The target is a RelE/ParE family toxin from *Clavibacter michiganensis*, the toxin half of a toxin-antitoxin pair. The site in question poses a mixed chemical problem. Its strands carry a cluster of positive charge, Arg72, Arg74 and Arg81, around the broad aromatic face of Trp79. Lys43 and Arg50 add more positive charge on a nearby helix. Beside them runs a loop, Thr57 to Glu60, with little side chain to grip, and the acids Glu60, Glu70 and Asp77 are scattered among the bases. A binder must answer the charge, cover the tryptophan and lie close against the loop, all at once.

Target sequence: MTEPDETAPIKLEKWQDATNARGDAYVAQEGRKARMTNAATEKLTRAMSRQEKGSATPGEASSVRGIVDELRVRVDDRWYRLLFKRKGDKWVTLRLIVKKTNKLDNSDVELAKKRLAEHTWS

The starting design is a minibinder of three helices preceded by a loop. Its loop and first helix set Glu5 and Glu12 against the target's arginines. Its second helix places Tyr50 and Val53 near Trp79, and Leu48, Ala52 and Tyr55 along the Thr57 to Glu60 loop.

Starting design: MEYVEMTNEEYEEFEKKMKELVEEAAKNGPKSADEYTPEEKEEFKKYLNYAAVFYEDEREKYKDDKEYLDALESFFKAFVEIALSN

Co-folded model of the target and the binder:
Amino acid sequence: MTEPDETAPIKLEKWQDATNARGDAYVAQEGRKARMTNAATEKLTRAMSRQEKGSATPGEASSVRGIVDELRVRVDDRWYRLLFKRKGDKWVTLRLIVKKTNKLDNSDVELAKKRLAEHTWS
Amino acid sequence: MEYVEMTNEEYEEFEKKMKELVEEAAKNGPKSADEYTPEEKEEFKKYLNYAAVFYEDEREKYKDDKEYLDALESFFKAFVEIALSN
């Protein structure tokens, strides 16, 4: 074997996570609870990378009622929806939702809004 | 509204239609924006966010099929032009 695998994990330079009081990232906890596969993690991370690099596919990110933004990826017939927000050149993850019906509840948006309001940007 | 929600079944149907359009473009050459029906154009304006998901999935799935990828790129460009038109 003479060449490395070009699918190596992508490093995100400009993303932060909203955290609980102990410093645990909410979306990491939500991803573990949803049993998010490596394939789903990689696809979502690639979408996040495109956001911070300014190479996002048109339509890839959407505003959610003007409150937060959303990225969506689909893996194995499941929708993974990441609620996030940008401030300047930084991005914060707020809420990760895994849904078969591909619908957001008002409570998901309100939780993301609360986490955004509590986040300290660094 | 900023986007419209689909059920999984609606997305699967949308995905099939988009793939058929890409395959037709690969076989017969891409359509210009004015060759789509008014009904297709309205669908494109409503569902750009789902088309973005379809596009990224197809790019990955068919990364080794240059002819298909060229058709996909041409189709998605037209889709975006229509979706963002006034």
């Amino acid at each position: 074997m003479t060449e490395p695998d070009e699918t190596a994990p992508i490093k995100l330079e400009k993303w932060q996570d909203a955290t609980n009081a102990r410093g645990d990232a909410y979306v990491a906890q939500e991803g573990r609870k949803a049993r998010m596969t490596n394939a789903a993690t990689e696809k979502l991370t690639r979408a996040m990378s495109r956001q911070e690099k300014g190479s996002a596919t048109p339509g890839e990110a959407s505003s959610v009622r003007g409150i937060v933004d959303e990225l969506r990826v689909r893996v194995d017939d499941r929708w993974y929806r990441l609620l996030f927000k940008r401030k300047g050149d930084k991005w914060v993850t707020l809420r990760l939702i895994v849904k078969k019906t591909n619908k957001l509840d008002n409570s998901d948006v309100e939780l993301a809004k609360k986490r955004l309001a509590e986040h300290t940007w660094s | 509204m900023e986007y419209v929600e689909m059920t999984n079944e609606e997305y699967e149907e949308f995905e099939k239609k988009m793939k058929e359009l890409v395959e037709e473009a690969a076989k017969n050459g891409p359509k210009s924006a004015d060759e789509y029906t008014p009904e297709e154009k309205e669908e494109f304006k409503k569902y750009l966010n789902y088309a973005a998901v379809f596009y990224e999935d197809e790019r990955e799935k068919y990364k080794d099929d240059k002819e298909y990828l060229d058709a996909l790129e041409s189709f998605f460009k037209a889709f975006v032009e229509i979706a963002l038109s006034n």

Everything said here about structure and binding is computed, not measured. Each variant is made from the best design so far and compared with it.

## Variant 1: E5V

This substitution replaces Glu5, in the binder's N-terminal loop, with valine. Status of E5V: predicted affinity is diminished versus the best design so far. Glu5 forms salt bridges with target Arg72 and Arg81; Val5 instead rests against target Asn102. The binder's Asn49 picks up hydrogen bonds to Arg72 and to the backbone of Gly59 and Glu60, but these do not make up the difference. The likely reason is charge: valine cannot answer two arginines. Glu5 stays.

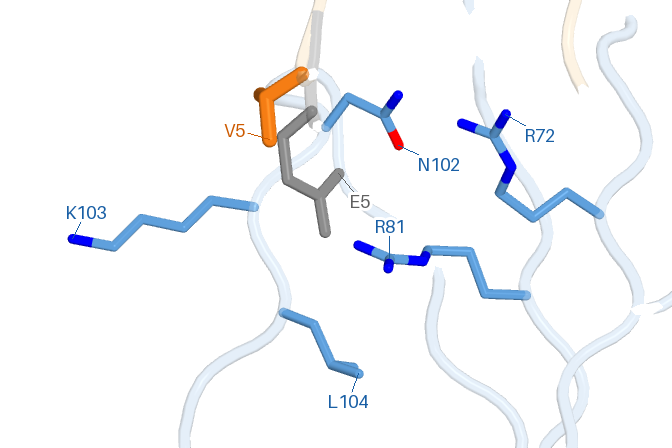
Close-up of E5V, with the old side chain in gray, the new one in orange and the target's residues, among them Arg72, Arg81 and Asn102, in blue. Here and below, any dashes link polar atoms that lie close in one sampled model; some don't hold up in repeat predictions, and the text doesn't count them.

## Variant 2: E2V, N8G, V53T, E60I

Four substitutions arrive together: E2V in the loop, N8G in helix 1, and V53T and E60I in helix 2. Looking at the set, the predicted binding verdict is strongly unfavorable. Glu2 and Glu60 have no steady contact with the target before or after. Asn8 hydrogen-bonds to target Trp79 and to the backbone of Lys100, whereas Gly8 only grazes Thr101. Val53 lies against Arg72 and Trp79; Thr53 keeps only the tryptophan. Glycine has no side chain with which to replace the asparagine's hydrogen bonds, which may contribute, but the four changes cannot be separated. None is carried forward.

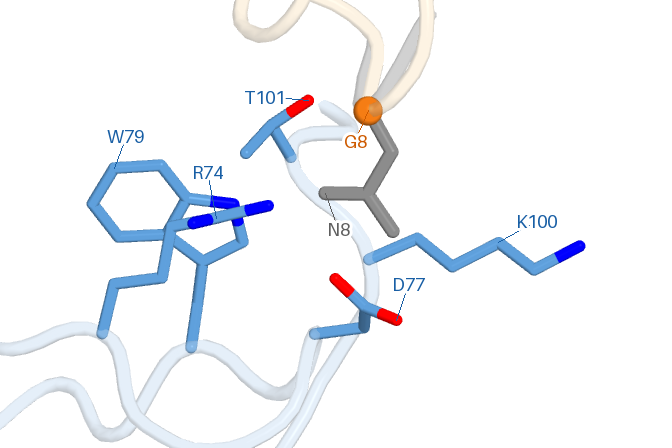
Close-up of N8G near target Trp79, Lys100 and Thr101.

## Variant 3: Y3N

Here Tyr3, in the N-terminal loop, becomes asparagine. Benchmarked against the best design so far, the Y3N variant is predicted to rank higher for binding. Tyr3 hydrogen-bonds to target Glu70 and Arg81. Asn3 keeps the bond to Glu70, gives up the one to Arg81, and pairs backbone to backbone with Ser63 on a target strand. Its neighbors join in: Met1 settles against Gly59 and also pairs with the Ser63 backbone, while the backbone of Val4 hydrogen-bonds to Arg72. A plausible inference is that the smaller side chain lets this loop lie closer to the strand. Y3N is kept, giving a new best design.

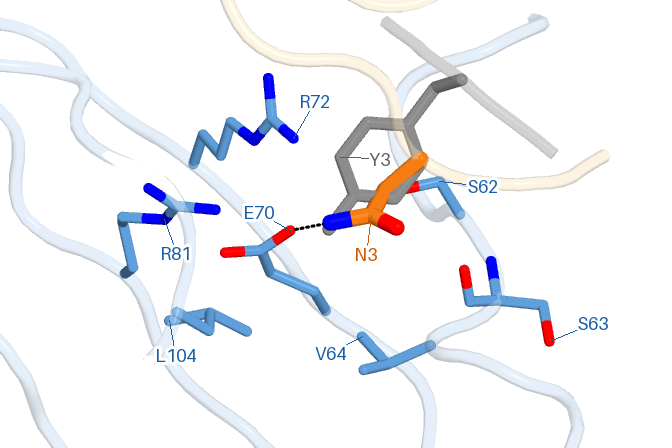
Close-up of Y3N near target Ser63, Glu70 and Arg81.

## Variant 4: Y50F

Tyr50 sits in helix 2, against target Arg72 and Trp79, and also hydrogen-bonds to Arg72. The substitution to phenylalanine removes only its hydroxyl group. Now, when it comes to Y50F, predicted binding to the target gets better. Phe50 loses the hydrogen bond but keeps its contact with both residues. Elsewhere, Glu5 gains a hydrogen bond to the backbone of Leu104 and Asn49 gains bonds to the backbone of Gly59 and Glu60, while Asn3 loses its bond to Glu70. Perhaps the aromatic ring matters more here than the polar group. Y50F joins Y3N in the best design so far.

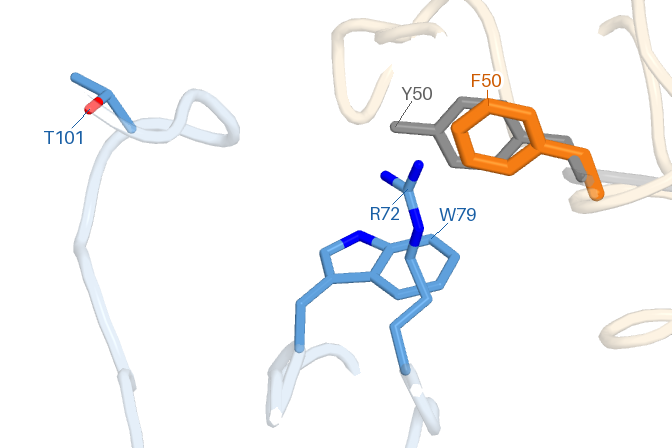
Close-up of Y50F near target Arg72 and Trp79.

## Variant 5: F76Y

Phe76, in helix 3, touches target Thr57. The substitution to tyrosine adds a hydroxyl group to the same ring. With F76Y, the binder is predicted to bind the target less avidly. Tyr76 still touches Thr57 and gains a hydrogen bond to the backbone of Pro58, and the binder's Glu56 now also meets Thr57. Against that, Glu2 loses its hydrogen bond to the backbone of Arg65. These contacts do not clearly explain the decline: the new bond looks helpful on paper, yet the prediction falls. Phe76 is retained.

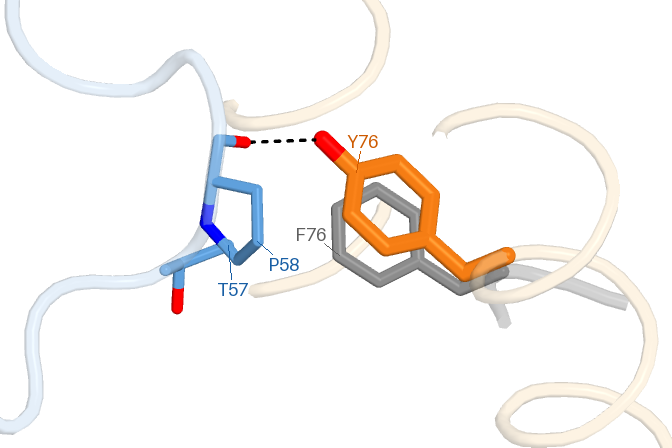
Close-up of F76Y near target Thr57 and Pro58.

## Variant 6: M6G, Y11L, N49M, E60D

This set changes Met6 in the loop, Tyr11 in helix 1, and Asn49 and Glu60 in helix 2. For the combined variant, the predicted binding affinity declines sharply, and the modelled complex has no reliable placement from which to read new contacts. In the best design so far, the backbone of Met6 hydrogen-bonds to target Asn102, Tyr11 covers Arg74 and Trp79, and Asn49 bonds to Arg72 and to the backbone of Gly59 and Glu60. Glu60 has only marginal contact with Lys43. Losing the aromatic ring at position 11 may hurt beside a tryptophan, but nothing isolates it. All four substitutions are dropped.

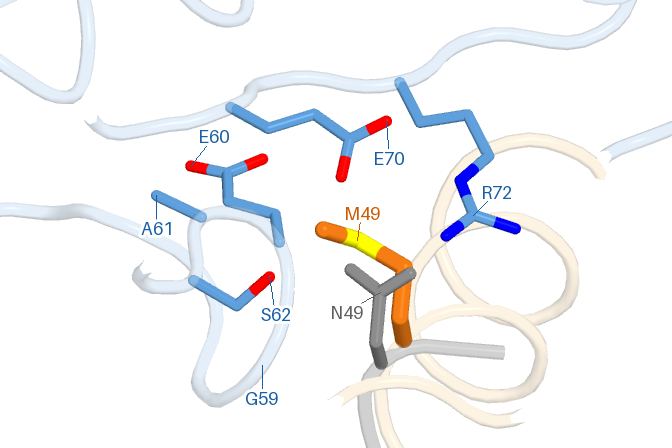
Close-up of N49M near target Gly59, Glu60 and Arg72.

## Variant 7: E2V, L48A, F50L, F76M

The substitutions fall at Glu2 in the loop, Leu48 and Phe50 in helix 2, and Phe76 in helix 3. Status of this set: predicted affinity is greatly diminished versus the best design so far. Before the change, Glu2 hydrogen-bonds to the backbone of target Arg65, Leu48 lies against Pro58 and Gly59, Phe50 against Arg72 and Trp79, and Phe76 against Thr57. Afterward the model offers no trustworthy interface. The set removes two aromatic rings and trims a leucine, so a loss of contact surface is a reasonable inference, though it cannot be assigned to one position. The best design is unchanged.

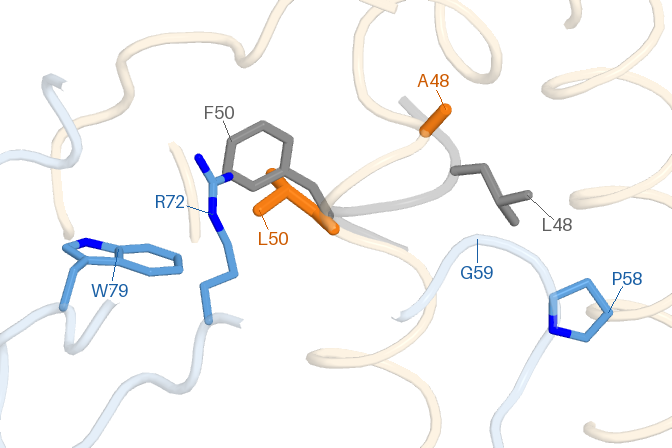
Close-up of F50L and L48A near target Pro58, Gly59, Arg72 and Trp79.

## Variant 8: E2N, L48F, F50W, Y55D

Glu2 changes again, now to asparagine, along with three helix 2 positions: Leu48 and Phe50 become larger aromatics, and Tyr55, which rests on target Thr57, becomes aspartate. Looking at this set, the predicted binding verdict is heavily unfavorable. Glu2 starts with its bond to the Arg65 backbone, Leu48 with Pro58 and Gly59, and Phe50 with Arg72 and Trp79; the variant's own arrangement is too uncertain to describe. One possible contributor is Y55D, which swaps an aromatic contact for a small charged group. The combination leaves that untested, and nothing is carried forward.

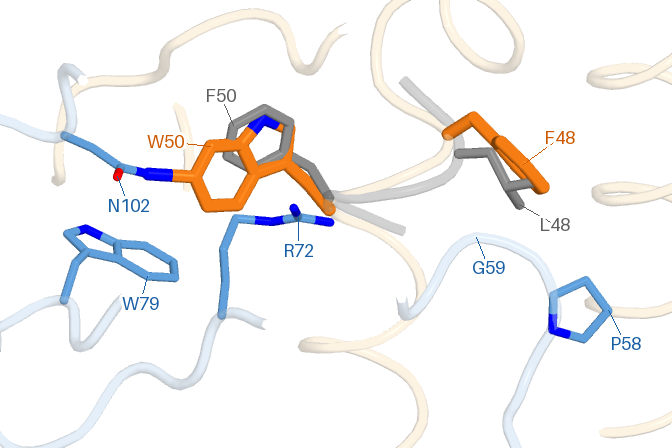
Close-up of F50W and L48F near target Pro58, Gly59, Arg72 and Trp79.

## Variant 9: N49S

This variant tests helix 2 position 49 alone, replacing asparagine with the shorter serine. Benchmarked against the best design so far, the N49S variant is predicted to rank about equally for binding. Asn49 hydrogen-bonds to target Arg72 and to the backbone of Gly59 and Glu60. Ser49 has only loose contact with Gly59, Ser62 and Arg72, while nearby Val53 now rests against Arg72. It seems the asparagine's hydrogen bonds add little net benefit in the prediction. With no gain to show, N49S is not adopted here.

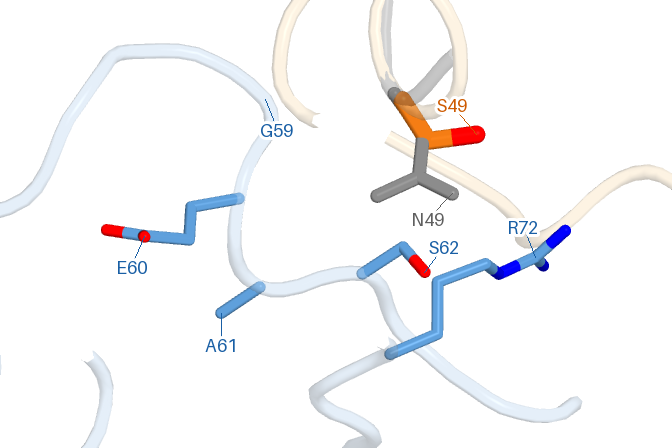
Close-up of N49S near target Gly59, Glu60, Ser62 and Arg72.

## Variant 10: E73D

Glu73 lies in helix 3, away from any steady contact with the target, and aspartate is the same charge on a shorter side chain. Now, when it comes to E73D, predicted binding stays about where it was. Asp73 makes no steady contact either. The one recorded shift is that the binder's Arg59 no longer sits close to the like-charged target Arg50. A conservative change outside the interface would be expected to matter little. The best design so far remains as it was.

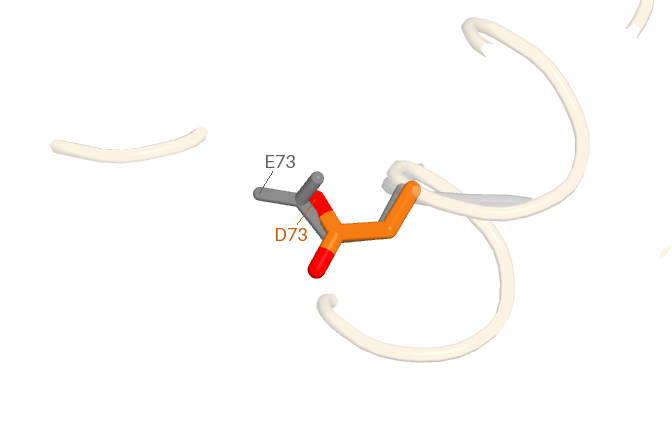
Close-up of E73D, where no target residue is near enough to be drawn.

## Variant 11: N49S, D57N, E73D, A78V

N49S and E73D return, joined by D57N at the target-facing side of helix 2 and A78V in helix 3. With this set, the binder is predicted to bind the target more avidly. Asp57 forms a salt bridge with target Lys43; Asn57 hydrogen-bonds to Lys43 and also to the backbone of Arg74. Ser49 again has only loose contacts, and positions 73 and 78 have no steady ones. Elsewhere, Glu60 gains a salt bridge with Lys43 and Asn8 a hydrogen bond to Arg74. Since N49S and E73D are each about neutral alone, the gain may involve D57N, A78V or the combination; no variant separates them. All four are carried forward.

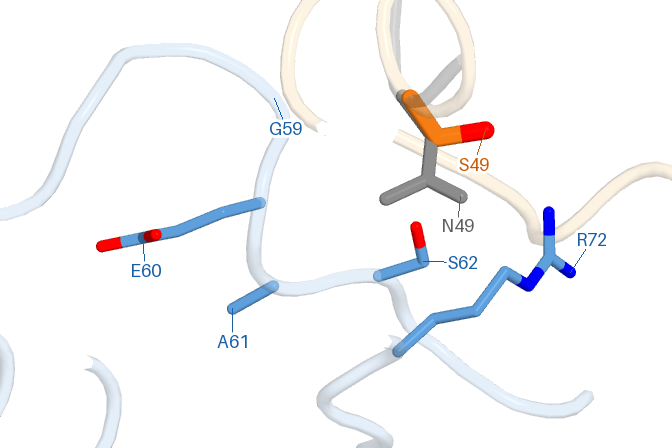
Close-up of N49S, one of the four substitutions, near target Gly59, Glu60, Ser62 and Arg72.

## Variant 12: E60T

Glu60, in helix 2, now holds a salt bridge with target Lys43. The substitution puts an uncharged threonine there. For the E60T variant, the predicted binding affinity holds roughly steady. Thr60 hydrogen-bonds to Lys43, and the backbone of the binder's Glu56 adds another bond to the same lysine. The polar replacement probably compensates for the lost charge pair. Glu60 remains in the best design so far.

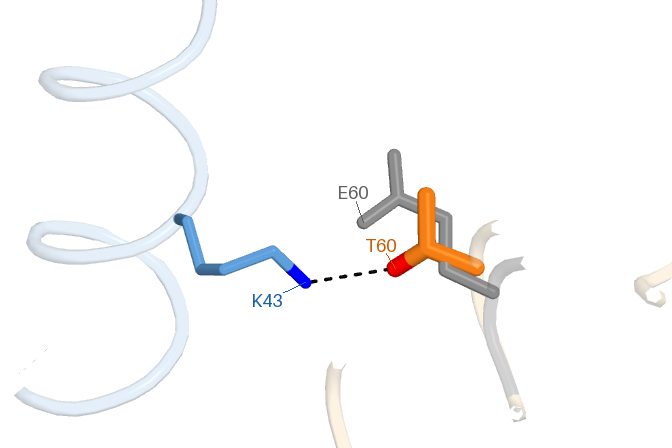
Close-up of E60T near target Lys43.

## Variant 13: E5I

Position 5 in the loop is tested again, this time with isoleucine. Status of E5I: predicted affinity is greatly diminished versus the best design so far. Glu5 has a salt bridge with target Arg81 and a hydrogen bond to the backbone of Leu104. Ile5 instead lies against Lys103, and the modelled pose shifts. Met1 loses its contacts with Gly59 and Ser63, and Glu2 its bond to the Arg65 backbone. As with valine, a greasy side chain cannot pair with arginine, which is the likely root of the loss. Glu5 is kept.

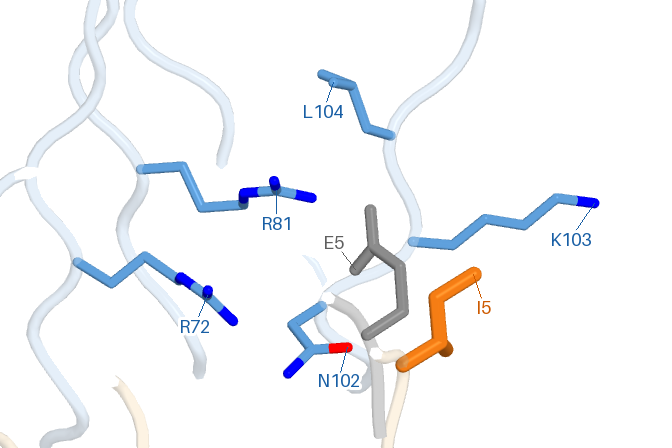
Close-up of E5I near target Arg81, Lys103 and Leu104.

## Variant 14: N3R

Asn3, in the loop, pairs with the backbone of target Ser63 and rests against Val64. The substitution introduces a long, positively charged arginine. Looking at N3R, the predicted binding verdict is strongly unfavorable. Arg3 keeps the Ser63 pairing, gains a salt bridge with Glu70, and reaches Ser62 and Leu104. Glu5 gains a salt bridge with Arg72, and Ser49 a hydrogen bond to it. Yet Arg3 also comes close to Arg72 and Arg81, and repulsion between like charges may outweigh the new contacts. Asn3 stays.

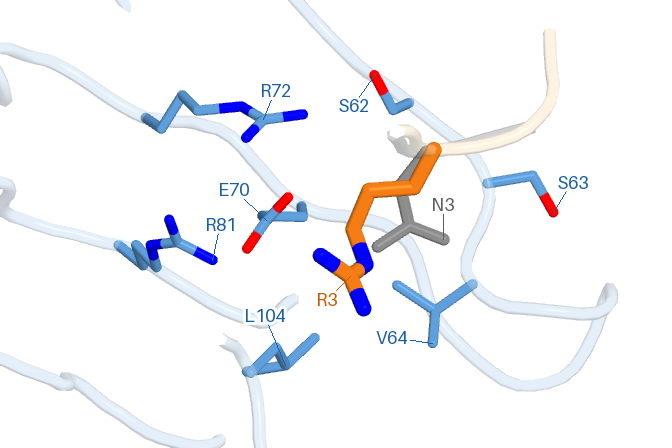
Close-up of N3R near target Glu70, Arg72 and Arg81.

## Variant 15: A52L

Ala52 is a small helix 2 residue lying against target Gly59 and Glu60. Leucine is considerably bulkier. Benchmarked against the best design so far, the A52L variant is predicted to rank far lower for binding. Leu52 touches Thr57 as well as Gly59 and Glu60, Leu84 reaches Pro58, and Glu5 gains a salt bridge with Arg72. But Glu5 loses its bond to the Leu104 backbone, and Asn8 and Glu12 both lose their links to Arg74. The added bulk probably disturbs the fit between helix and loop. Ala52 is retained.

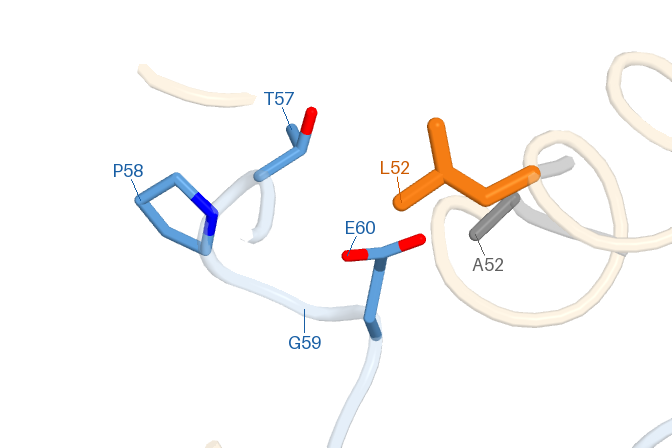
Close-up of A52L near target Thr57, Pro58, Gly59 and Glu60.

## Variant 16: M1R, E2F, Y11Q, K63N

Two loop residues at the N-terminus, Met1 and Glu2, change together with Tyr11 in helix 1 and Lys63, a loop residue with no steady target contact. Now, when it comes to this set, predicted binding gets much worse. Met1 starts out against target Gly59 and paired with the Ser63 backbone, Glu2 bonded to the Arg65 backbone, and Tyr11 against Arg74 and Trp79. The variant's interface cannot be modelled dependably. Y11Q again removes an aromatic ring beside Trp79, a possible but unisolated cause. None of the four is kept.

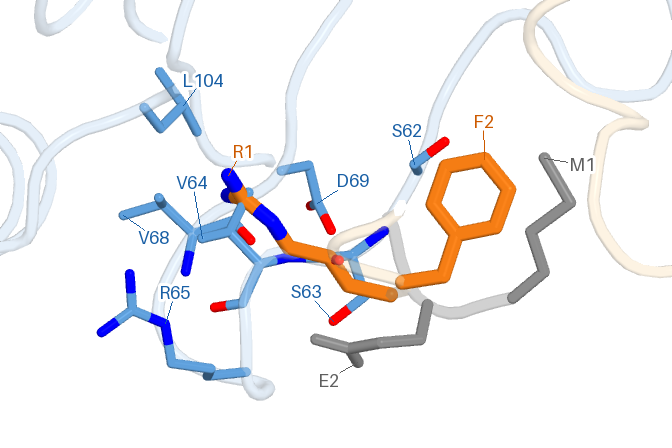
Close-up of E2F and M1R, with the variant laid onto the earlier design's pose, near target Ser63, Val64 and Arg65.

## Variant 17: N3D, F50Y, E56L, N57K

The set covers Asn3 in the loop and Phe50, Glu56 and Asn57 in helix 2. With these substitutions, the binder is predicted to bind the target far less avidly. Beforehand, Asn3 pairs with the Ser63 backbone and touches Val64; Phe50 lies against Arg72, Trp79 and Asn102; Glu56 forms a salt bridge with Arg50 and a hydrogen bond to Thr57; and Asn57 bonds to Lys43 and the Arg74 backbone. No dependable new contacts can be read from the model. E56L and N57K both make the binder less negative opposite basic residues, a plausible but unproven cause. The best design so far stands.

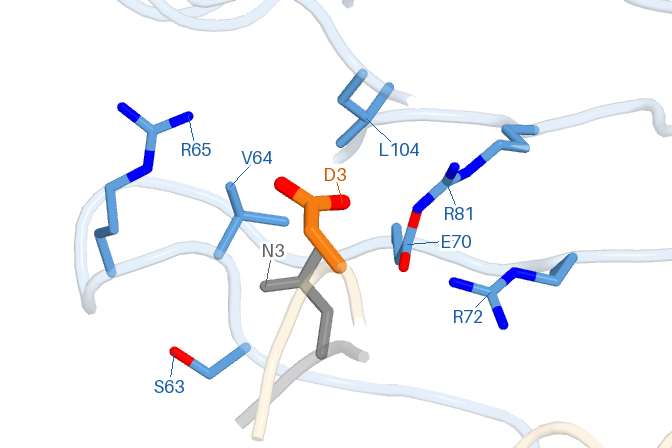
Close-up of N3D, with the variant laid onto the earlier design's pose, near target Ser63, Val64 and Glu70.

## The final design

The overall best is the design from variant 11, carrying Y3N, N49S, Y50F, D57N, E73D and A78V. It is predicted to bind far better than the starting design, and its modelled interface is confident.

Final design: MENVEMTNEEYEEFEKKMKELVEEAAKNGPKSADEYTPEEKEEFKKYLSFAAVFYENEREKYKDDKEYLDALDSFFKVFVEIALSN

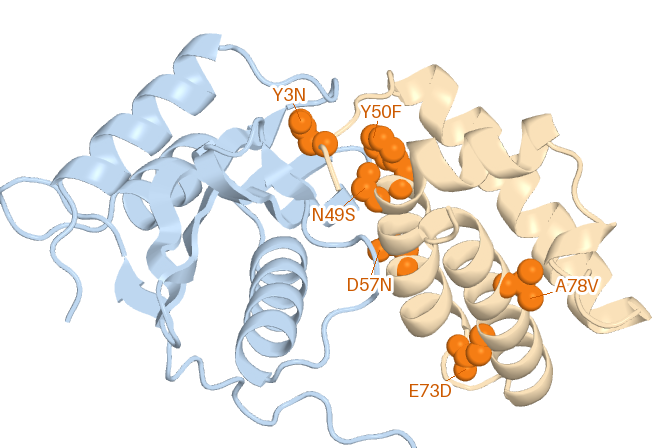
The whole final complex, with the target in pale blue, the binder in pale orange and the side chains that differ from the start as orange spheres.

## What this target wants from a binder

The predictions favor an acid at position 5, facing Arg81 and the Leu104 backbone: both greasy replacements, tested alone, lose. At position 3 they favor a small, polar, uncharged residue, which accompanies backbone pairing with Ser63. Tyrosine does less well and arginine much worse; aspartate fails only in company, so it remains unresolved.

Around Trp79 and Arg72, phenylalanine at position 50 is preferred to tyrosine. Tyr11 also appears worth keeping, though its replacements were tried only within larger sets. Against the Thr57 to Glu60 loop, the predictions favor a small residue at position 52 and phenylalanine rather than tyrosine at position 76. Leu48 and Tyr55 belong to the same surface, but their roles were never isolated.

Near Lys43, position 60 tolerates either an acid or a polar threonine, and asparagine at 57 is part of a favorable set. Position 49 accepts serine without apparent cost, and position 73 accepts aspartate.

What to avoid, on these predictions, is a greasy side chain in place of Glu5, added positive charge beside the arginines, and bulk at position 52. A longer list of contacts is no guarantee either: N3R, A52L and F76Y all gain some and still fall behind.